# Fitting a nanobody to the helices of YmcA

A helical surface that mixes oily side chains with charged and polar ones poses a chemical problem: a binder must cover the former without stranding the latter away from water or a partner. Our example is the cell fate regulator YmcA from Kurthia, paired with a 121-residue nanobody. All structures and binding outcomes here are computed predictions, not laboratory observations.

Target sequence: MPERFSNEDIKRKAQQIAAQIEQSEEVAFFKRAEAQLNNNKKVQKKIAEIKLLQKQAVNLQHYGKYAAQHEVEAKIDALQQEIDDMPIVDQFKGVHKDVNELLQLVAKTMADHLEK

Starting nanobody: EVQLVESGGGLVQPGRSLTLSCAASGWTIRGLVMTWYRQAPGKQRELVAFIDTGGTNLADSVKGRFTISRDNAKNSIYLQMNSLRPEDTALYYCAAGDAFSGRRPDHADYWGQGTQVTVSS

Predicted starting complex, target first:
């Protein structure tokens, strides 16, 4: 059957769904967790340190310094584990997955309406 | 400068299995959050799985069927896909980022070009 919705009707429904998603408890918690993680200087320091060590490991491998490379890689692994074990990161992982599923549903709903 | 190259895609019958590989070069995957995404034609890219040192995380649509793993010695990650269904048909992308970018949907720092998986009779 032909569609009964105008392009304006489709925009309005998409805006309503987006507003519902923005107000959901899951999205609000995700945004707070993301802001806390971004503002956490301890996490930021560890990420910067990992990036420096990654560069060192790549250079050591390039020059065949494999023993030193493995020592640097162990430091990278330890720092990443420290980040992954932080309570705020655990909370972020759980909420991130839930929010991603909601965003996929919204995108699918909008795409289905727009293609009709 | 990291380069991600996916492989292992193909045409398979429903119920069969495939293993996707993502090989990284130019950088180390140690210290990165590594992610698999997929995108079917006309649809938005969706998260399939990600892996860090704390464990693996899978989308609900693939839990129990897919497994993600990491082999740091080969600088690679894998996606084991069992019990494949026609709705799993998509271009599968490997992606990587740090603690922030690797966990934000569609915001990874590095992306592969993708490998096609088609599940059809």
């Amino acid at each position: 059957m032909p569609e009964r919705f105008s392009n304006e009707d489709i925009k309005r429904k998409a805006q309503q769904i987006a507003a519902q998603i923005e107000q959901s408890e899951e999205v609000a918690f995700f945004k707070r967790a993301e802001a806390q993680l971004n503002n956490n200087k301890k996490v930021q320091k560890k990420i910067a340190e990992i990036k420096l060590l990654q560069k060192q490991a790549v250079n050591l491998q390039h020059y065949g310094k494999y023993a030193a490379q493995h020592e640097v890689e162990a430091k990278i692994d330890a720092l990443q584990q420290e980040i992954d074990d932080m309570p705020i990161v655990d909370q972020f992982k759980g909420v991130h997955k839930d929010v991603n599923e909601l965003l996929q549903l919204v995108a699918k709903t909008m795409a289905d309406h727009l293609e009709k | 400068e990291v380069q991600l190259v996916e492989s292992g895609g193909g045409l398979v019958q429903p119920g069969r299995s495939l293993t996707l590989s993502c090989a990284a070069s130019g950088w180390t995957i140690r210290g990165l959050v590594m992610t698999w995404y997929r995108q079917a034609p006309g649809k938005q890219r969706e998260l399939v799985a990600f892996i860090d040192t704390g464990g693996t995380n899978l989308a609900d649509s693939v839990k129990g069927r897919f497994t993600i793993s990491r082999d740091n010695a080969k600088n690679s990650i894998y996606l084991q896909m069992n019990s494949l269904r026609p709705e799993d048909t998509a271009l599968y992308y490997c992606a990587a980022g740090d603690a922030f970018s690797g966990r934000r949907p569609d915001h990874a720092d590095y992306w592969g070009q993708g490998t096609q998986v088609t599940v059809s009779s």

Numbering runs sequentially along each chain rather than following an antibody scheme. Mutations are always in the binder, and each mutant is made from, and compared with, the best design so far.

## Isoleucine in place of Leu32, glycine in place of Leu58

Leu32, in the CDR1 loop, grazes target Gln54 and Gln80, while Leu58 in CDR2 has a backbone hydrogen bond to target Lys97. With isoleucine and glycine there, respectively, what would you anticipate for binding?

A steep predicted decline, with no reliable bound structure. Glycine may make CDR2 too flexible, but either mutation could be responsible.

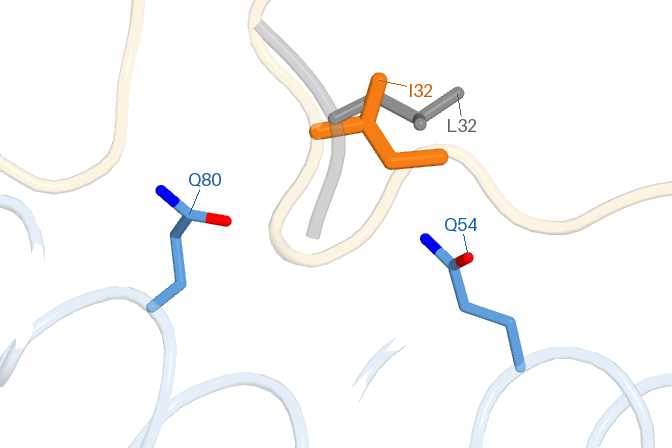
Isoleucine (orange) in place of Leu32 (gray), superimposed near target Gln54 and Gln80 (blue). In every panel, a dashed line is a polar contact in that particular model; the text counts only contacts that most of the models share.

## Valine in place of Thr28

Thr28 in CDR1 rests against target Gln54. Should you expect valine to leave binding intact, or change it?

Change it, much for the worse, in a prediction that cannot place the binder with confidence. Valine has nearly threonine's shape, so the missing hydroxyl may matter, although the contacts do not show how.

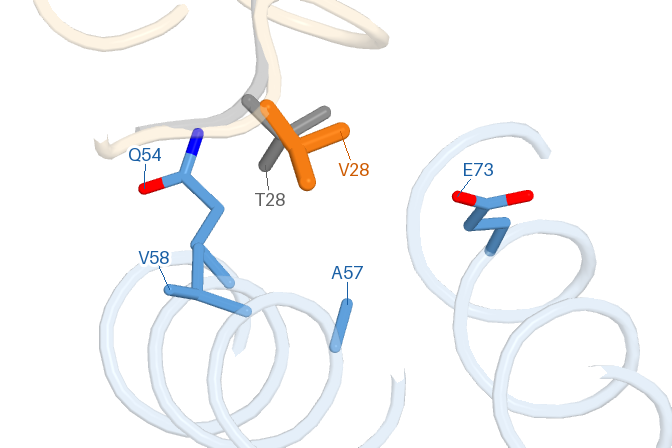
Valine in place of Thr28, superimposed near target Gln54, Ala57 and Val58.

## Tyrosine in place of Thr53, aspartate in place of Leu58

Thr53 in CDR2 touches target Gln80 and hydrogen-bonds to Gln81 and Asp84; Leu58 has its backbone bond to target Lys97. With tyrosine at 53 and aspartate at 58, is binding tightened or loosened?

Greatly loosened, by the look of the model, and no dependable pose emerges. Tyrosine may be too bulky here, though the added charge could also contribute.

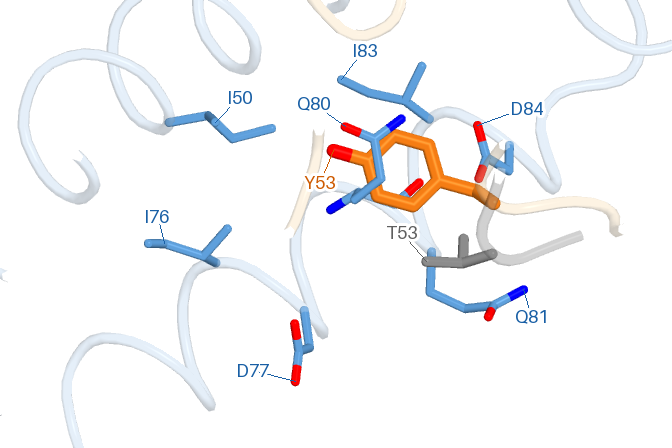
Tyrosine in place of Thr53, superimposed near target Gln80, Gln81 and Asp84.

## Glycine in place of Arg103

Arg103 in CDR3 forms a salt bridge with target Asp84, lies against Phe92 and the like-charged Lys93, and has a backbone hydrogen bond to His96. If you tried glycine, what would you anticipate?

A predicted decline, with the binder's placement uncertain. In this design, nothing seems to make up for the lost side chain.

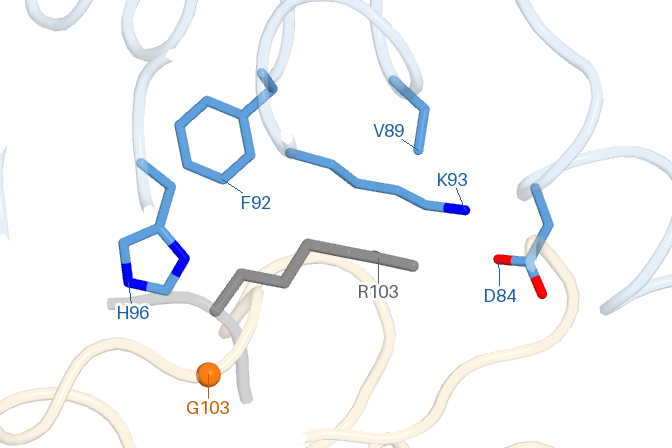
Glycine in place of Arg103, superimposed near target Asp84, Phe92 and Lys93.

## Asparagine in place of Thr53, leucine in place of Ala99

Thr53 meets target Gln80, Gln81 and Asp84, while Ala99 in CDR3 touches only target Ile47. Should asparagine at 53 and leucine at 99 leave binding intact, or change it?

Change it for the better, the model says, and both carry forward. Asn53 keeps the same partners, while Leu99 reaches target Ile47, Val89 and Phe92. The pose shifts, and binder Arg103 loses its salt bridge. Burying more hydrophobic surface is a plausible benefit, though this pair alone cannot assign the credit.

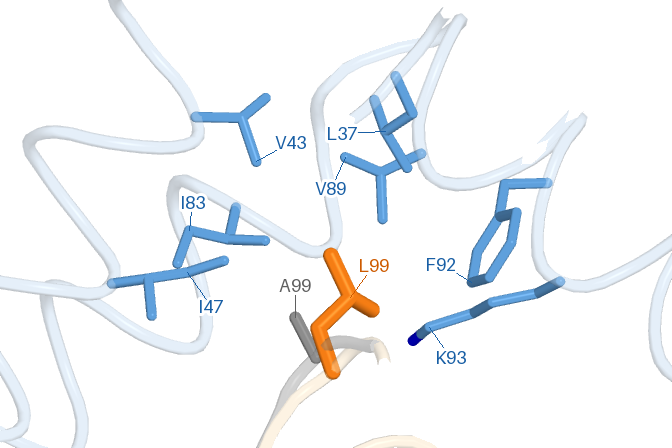
Leucine in place of Ala99, near target Ile47, Val89 and Phe92.

## Alanine in place of Leu99

Leu99 now spans target Ile47, Val89 and Phe92. With alanine back and Asn53 retained, is binding tightened or loosened?

Loosened, according to the prediction. The pose shifts and alanine reaches only Ile47; binder Arg103 regains its bridge to target Asp84, but that does not compensate. This isolates leucine's contribution, probably its fuller coverage of the oily patch, and Leu99 stays.

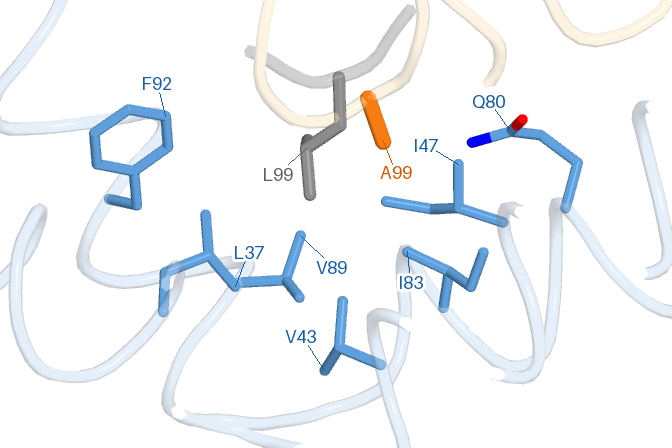
Alanine in place of Leu99, near target Ile47, Val89 and Phe92.

## Tyrosine in place of Phe100

Phe100 in CDR3 nestles among target Glu34, Leu37, Asn38, Ile47 and Phe92. What would you anticipate from tyrosine, which adds one hydroxyl?

A large decline in computed binding. The pose shifts, Tyr100 hydrogen-bonds to target Asp84 and Lys93, and binder Leu99 loses target Val89. The hydroxyl apparently draws the ring toward polar partners at the expense of packing, so new hydrogen bonds need not mean a better fit.

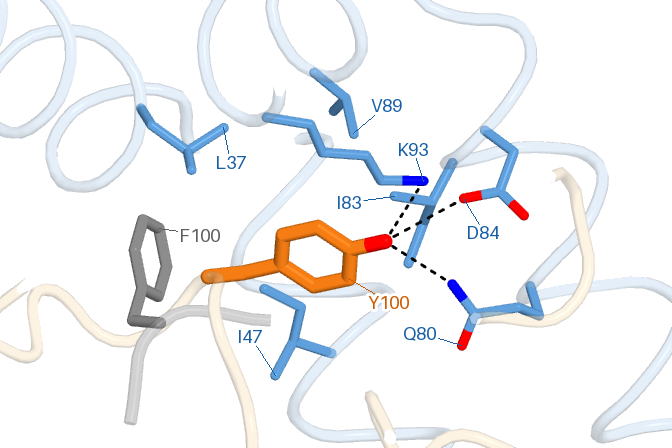
Tyrosine in place of Phe100, near target Leu37, Ile47, Asp84 and Lys93.

## Glutamate in place of Trp27, leucine in place of Arg104

Trp27 in CDR1 hydrogen-bonds to target Gln54 and touches Lys55. Arg104 in CDR3 touches target Phe30 and pairs with Glu34. Should glutamate at 27 and leucine at 104 preserve binding, or change it?

Change it, far for the worse in the model, leaving no trustworthy pose. An aromatic ring and a salt bridge go together, so neither loss can be singled out.

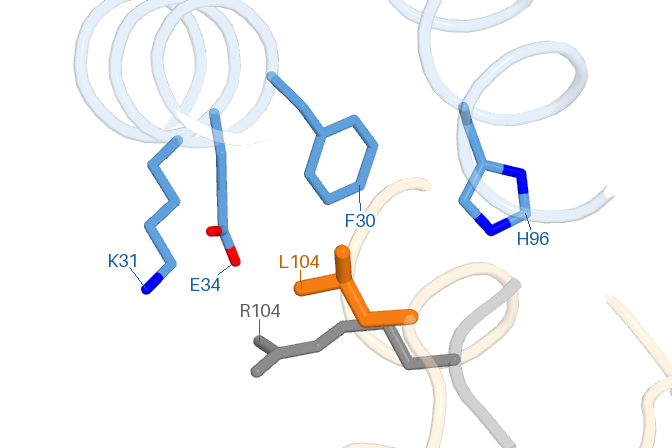
Leucine in place of Arg104, near target Phe30 and Glu34.

## Threonine in place of Leu32, serine in place of Asn53

Leu32 only brushes target Gln54, while Asn53 touches target Gln80 and hydrogen-bonds to Gln81 and Asp84. With threonine at 32 and serine at 53, is binding tightened or loosened?

Tightened, by the look of the prediction, making this the best design so far. Thr32 hydrogen-bonds to Gln54, and Ser53 keeps Gln80 and Asp84. Binder Thr28 gains a backbone-to-backbone bond with Gln54 as Trp27 loses its own hydrogen bond, and binder Asp109 pairs with target Lys51. Small hydroxyl side chains seem to suit these polar spots, though their separate effects are unknown.

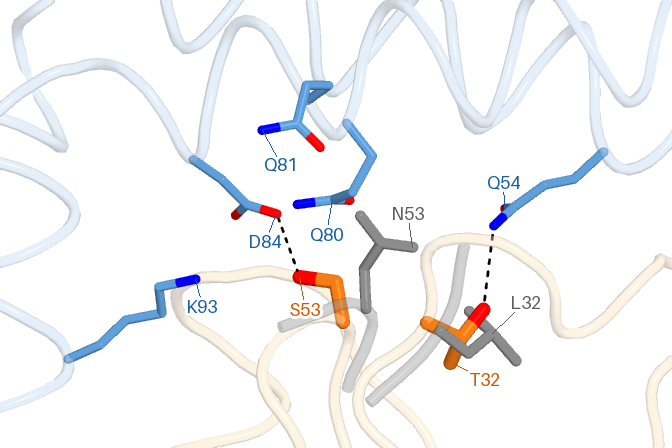
Threonine in place of Leu32 and serine in place of Asn53, near target Gln54, Gln80 and Asp84.

## Serine in place of Arg30, arginine in place of Phe50

Arg30 in CDR1 forms salt bridges with target Glu73 and Asp77, and Phe50 in CDR2 leans on target His96. If you tried serine at 30 and arginine at 50, what would you anticipate?

A sharp predicted decline. Ser30 still touches Glu73 and keeps a backbone bond to target Gln54, but the salt bridges vanish, and Arg50 finds no lasting partner. Both losses may count.

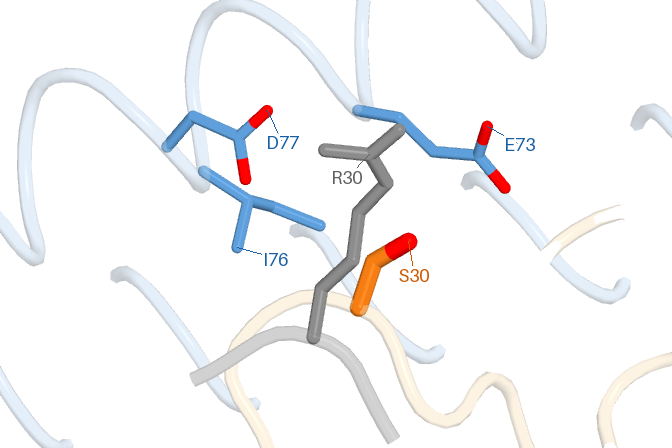
Serine in place of Arg30, near target Glu73, Ile76 and Asp77.

## Isoleucine in place of Phe100

Phe100 still contacts target Glu34, Leu37, Asn38, Ile47 and Phe92. Should you expect isoleucine to leave binding intact, or change it?

Change it for the better, as computed, and Ile100 is kept. It retains only Glu34, Leu37 and Ile47. Elsewhere, binder Pro105 gains target Phe30, while binder Leu99 and Asp109 lose target Phe92 and Lys51, respectively. A compact hydrophobic group may fit more comfortably, but the contacts alone do not explain the gain.

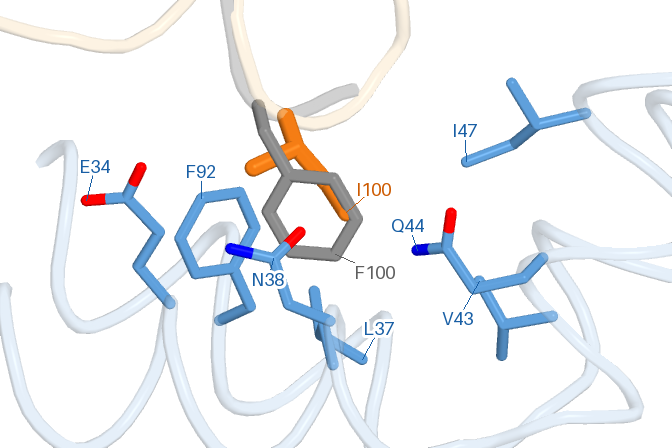
Isoleucine in place of Phe100, near target Glu34, Leu37 and Ile47.

## Phenylalanine in place of Gly31, leucine in place of Thr32

Gly31 in CDR1 lies just within reach of target Ile50, Gln54, Ile76 and Gln80, and Thr32 hydrogen-bonds to Gln54. With phenylalanine at 31 and leucine at 32, is binding tightened or loosened?

Much loosened, the model suggests. Phe31 meets target Glu73, Ile76 and Asp77, but Leu32 hardly reaches Gln54, and binder Thr28 loses its packing and its backbone-to-backbone bond. The ring may displace the loop, the missing hydroxyl may release it, or both.

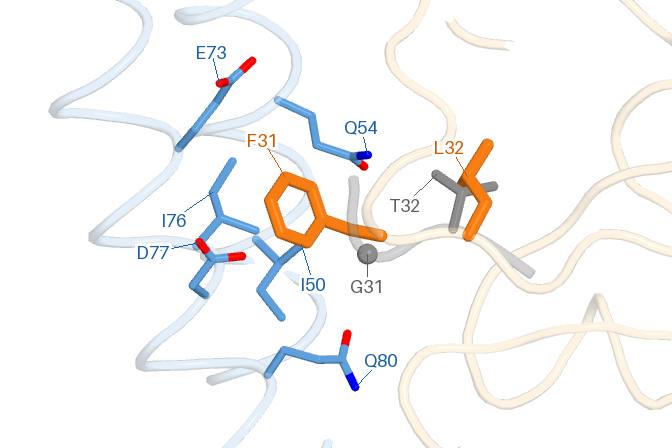
Phenylalanine in place of Gly31 and leucine in place of Thr32, near target Gln54, Glu73 and Ile76.

## Glycine in place of Arg103, leucine in place of Arg104

Arg103 lies along target Phe92, Lys93 and His96, while Arg104 pairs with target Glu34. What would you anticipate from glycine at 103 and leucine at 104?

Essentially no predicted change, so the arginines stay. Gly103 makes backbone hydrogen bonds to target His96 and Asn100, and Leu104 settles against target Phe30 and His96. These contacts may offset the losses. Glycine alone fared worse earlier, but in a design where Arg103 still had a salt bridge to lose.

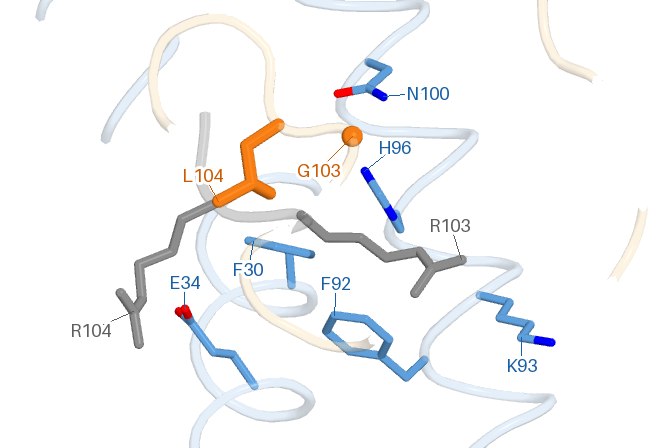
Glycine in place of Arg103 and leucine in place of Arg104, near target Phe30, His96 and Asn100.

## Threonine in place of Arg30, glutamate in place of Asp98

Arg30 pairs with target Glu73 and Asp77; Asp98 in CDR3 touches target Ile47 and pairs with Lys51. Should threonine at 30 and glutamate at 98 preserve binding, or change it?

Change it, with a large predicted loss. The binder docks differently, with Thr30 against target Phe30 and Glu98 lacking a stable contact. The original charge pairs probably help set its orientation.

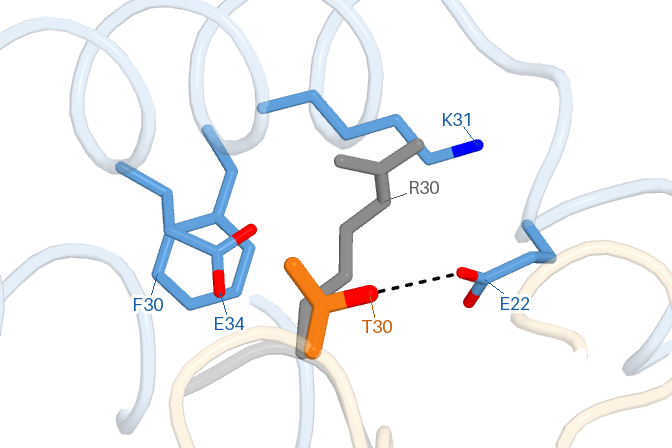
Threonine in place of Arg30, superimposed near target Phe30 and Glu34.

## Glutamine in place of Trp27, valine in place of Thr28

Trp27 and Thr28 both rest on target Gln54, and Thr28 also bonds to its backbone and touches target Ala57. With glutamine at 27 and valine at 28, is binding tightened or loosened?

Severely loosened in the prediction, which finds no convincing arrangement. Valine alone was costly earlier and may suffice to explain this, leaving glutamine's effect unknown.

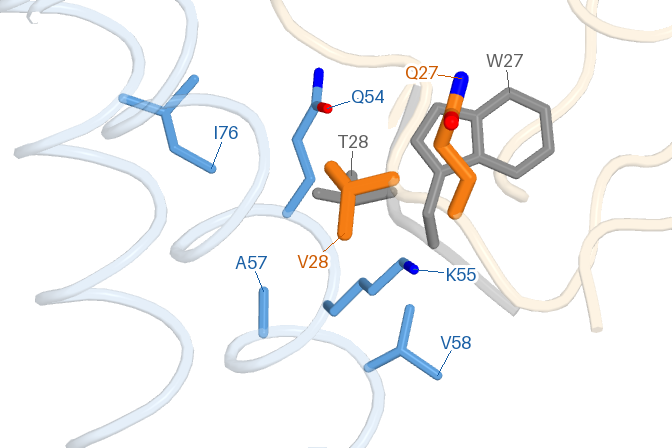
Glutamine in place of Trp27 and valine in place of Thr28, superimposed near target Gln54, Lys55 and Ala57.

## Glutamate in place of Ala59

Ala59 in CDR2 makes only glancing contact with target Gln104. If you tried glutamate, what would you anticipate?

Essentially no change in modelled binding, and alanine stays. Glu59 touches and hydrogen-bonds to Gln104, but at the edge of the interface that bond may merely replace one with water.

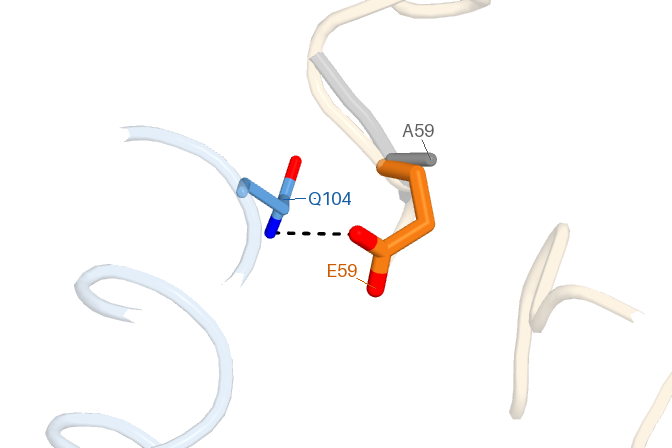
Glutamate in place of Ala59, near target Gln104.

## Tyrosine in place of Trp27, lysine in place of Arg30

Trp27 lies against target Gln54, and Arg30 bridges target Glu73 and Asp77. Should tyrosine at 27 and lysine at 30 leave binding intact, or change it?

Change it, greatly for the worse, the model predicts. In a different pose, Tyr27 meets target His96 and Lys30 pairs with target Glu34. Keeping a ring and a positive charge seems insufficient; arginine's forked tip or tryptophan's larger surface may matter.

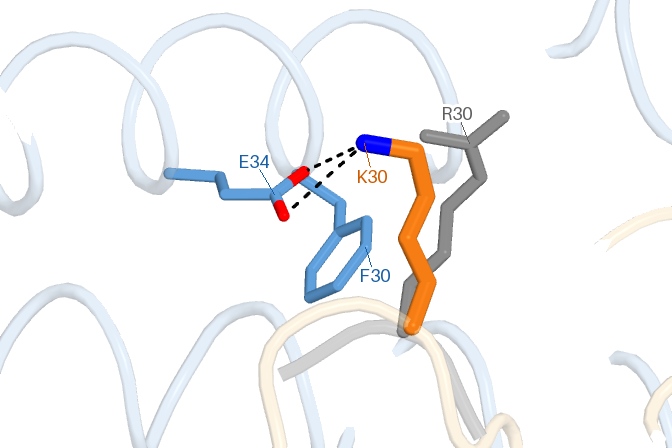
Lysine in place of Arg30, superimposed near target Phe30 and Glu34.

## Valine in place of Thr28, with Thr32 present

Thr28 touches target Gln54 and Ala57, with a backbone bond to Gln54 that the starting design lacked. With valine alone in this setting, is binding tightened or loosened?

Greatly loosened, by the look of the computation. The binder sits differently, with Val28 beside target Phe30, His96 and Asn100. Since valine could make the same backbone bond, threonine's hydroxyl may act indirectly by shaping CDR1.

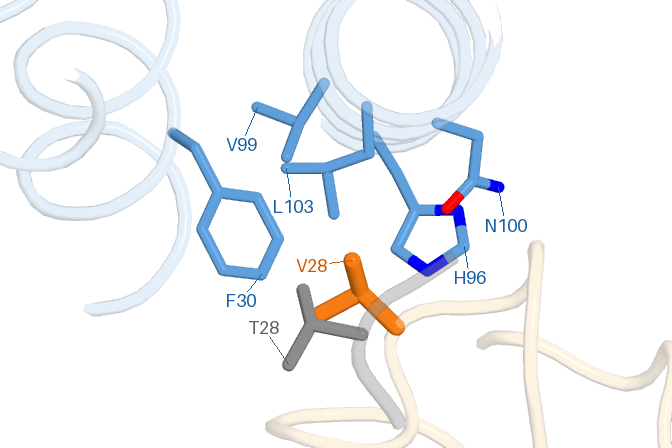
Valine in place of Thr28, superimposed near target Phe30, His96 and Asn100.

## Isoleucine in place of Arg30

Arg30 has a backbone bond to target Gln54 besides its bridges to Glu73 and Asp77. If you tried isoleucine, what would you anticipate?

A large predicted decline. The binder adopts another pose, with Ile30 touching target Phe30 and making a backbone bond to His96. This single mutation isolates Arg30's importance, most likely because an uncharged side chain cannot satisfy the acidic pair.

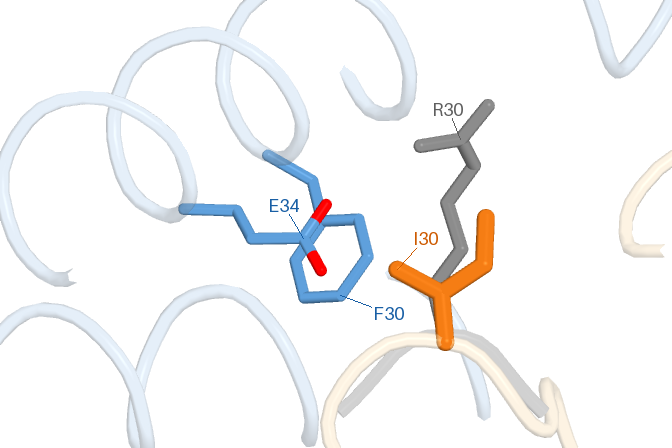
Isoleucine in place of Arg30, superimposed near target Phe30 and Glu34.

## What this target asks of a binder

The best design overall has threonine in place of Leu32, serine in place of Thr53, leucine in place of Ala99 and isoleucine in place of Phe100. It is predicted to bind far better than the start, with a confidently modelled interface.

Final nanobody: EVQLVESGGGLVQPGRSLTLSCAASGWTIRGTVMTWYRQAPGKQRELVAFIDSGGTNLADSVKGRFTISRDNAKNSIYLQMNSLRPEDTALYYCAAGDLISGRRPDHADYWGQGTQVTVSS

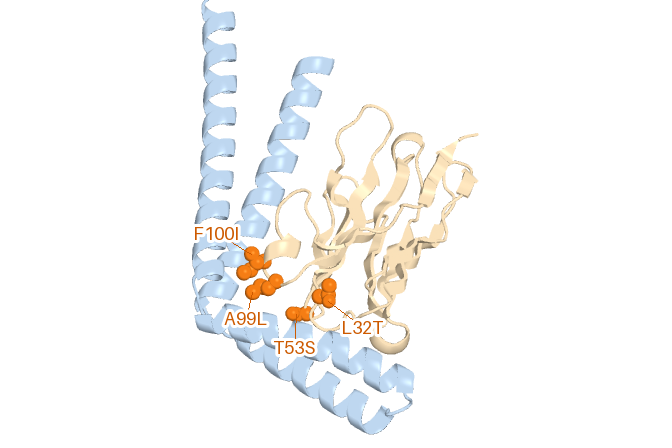
The final complex, with the target pale blue, the binder pale orange and side chains that differ from the start as orange spheres.

The predictions favor a closely fitted, polar CDR1: threonines at 28 and 32 around target Gln54, and arginine at 30 facing target Glu73 and Asp77. Binder Trp27, Gly31 and Phe50 are prudent to keep, as is Asp98 opposite target Lys51, though each was changed only alongside another residue. At 53, a small hydrogen-bonding side chain suits target Asp84.

In CDR3, they favor aliphatic side chains, leucine at 99 and isoleucine at 100, over target Leu37, Ile47 and Val89. Binder position 59 appears more forgiving, as do 103 and 104 when changed together. The predictions argue against removing the hydroxyl at 28, giving up arginine at 30, shrinking 99 to alanine or putting tyrosine at 100.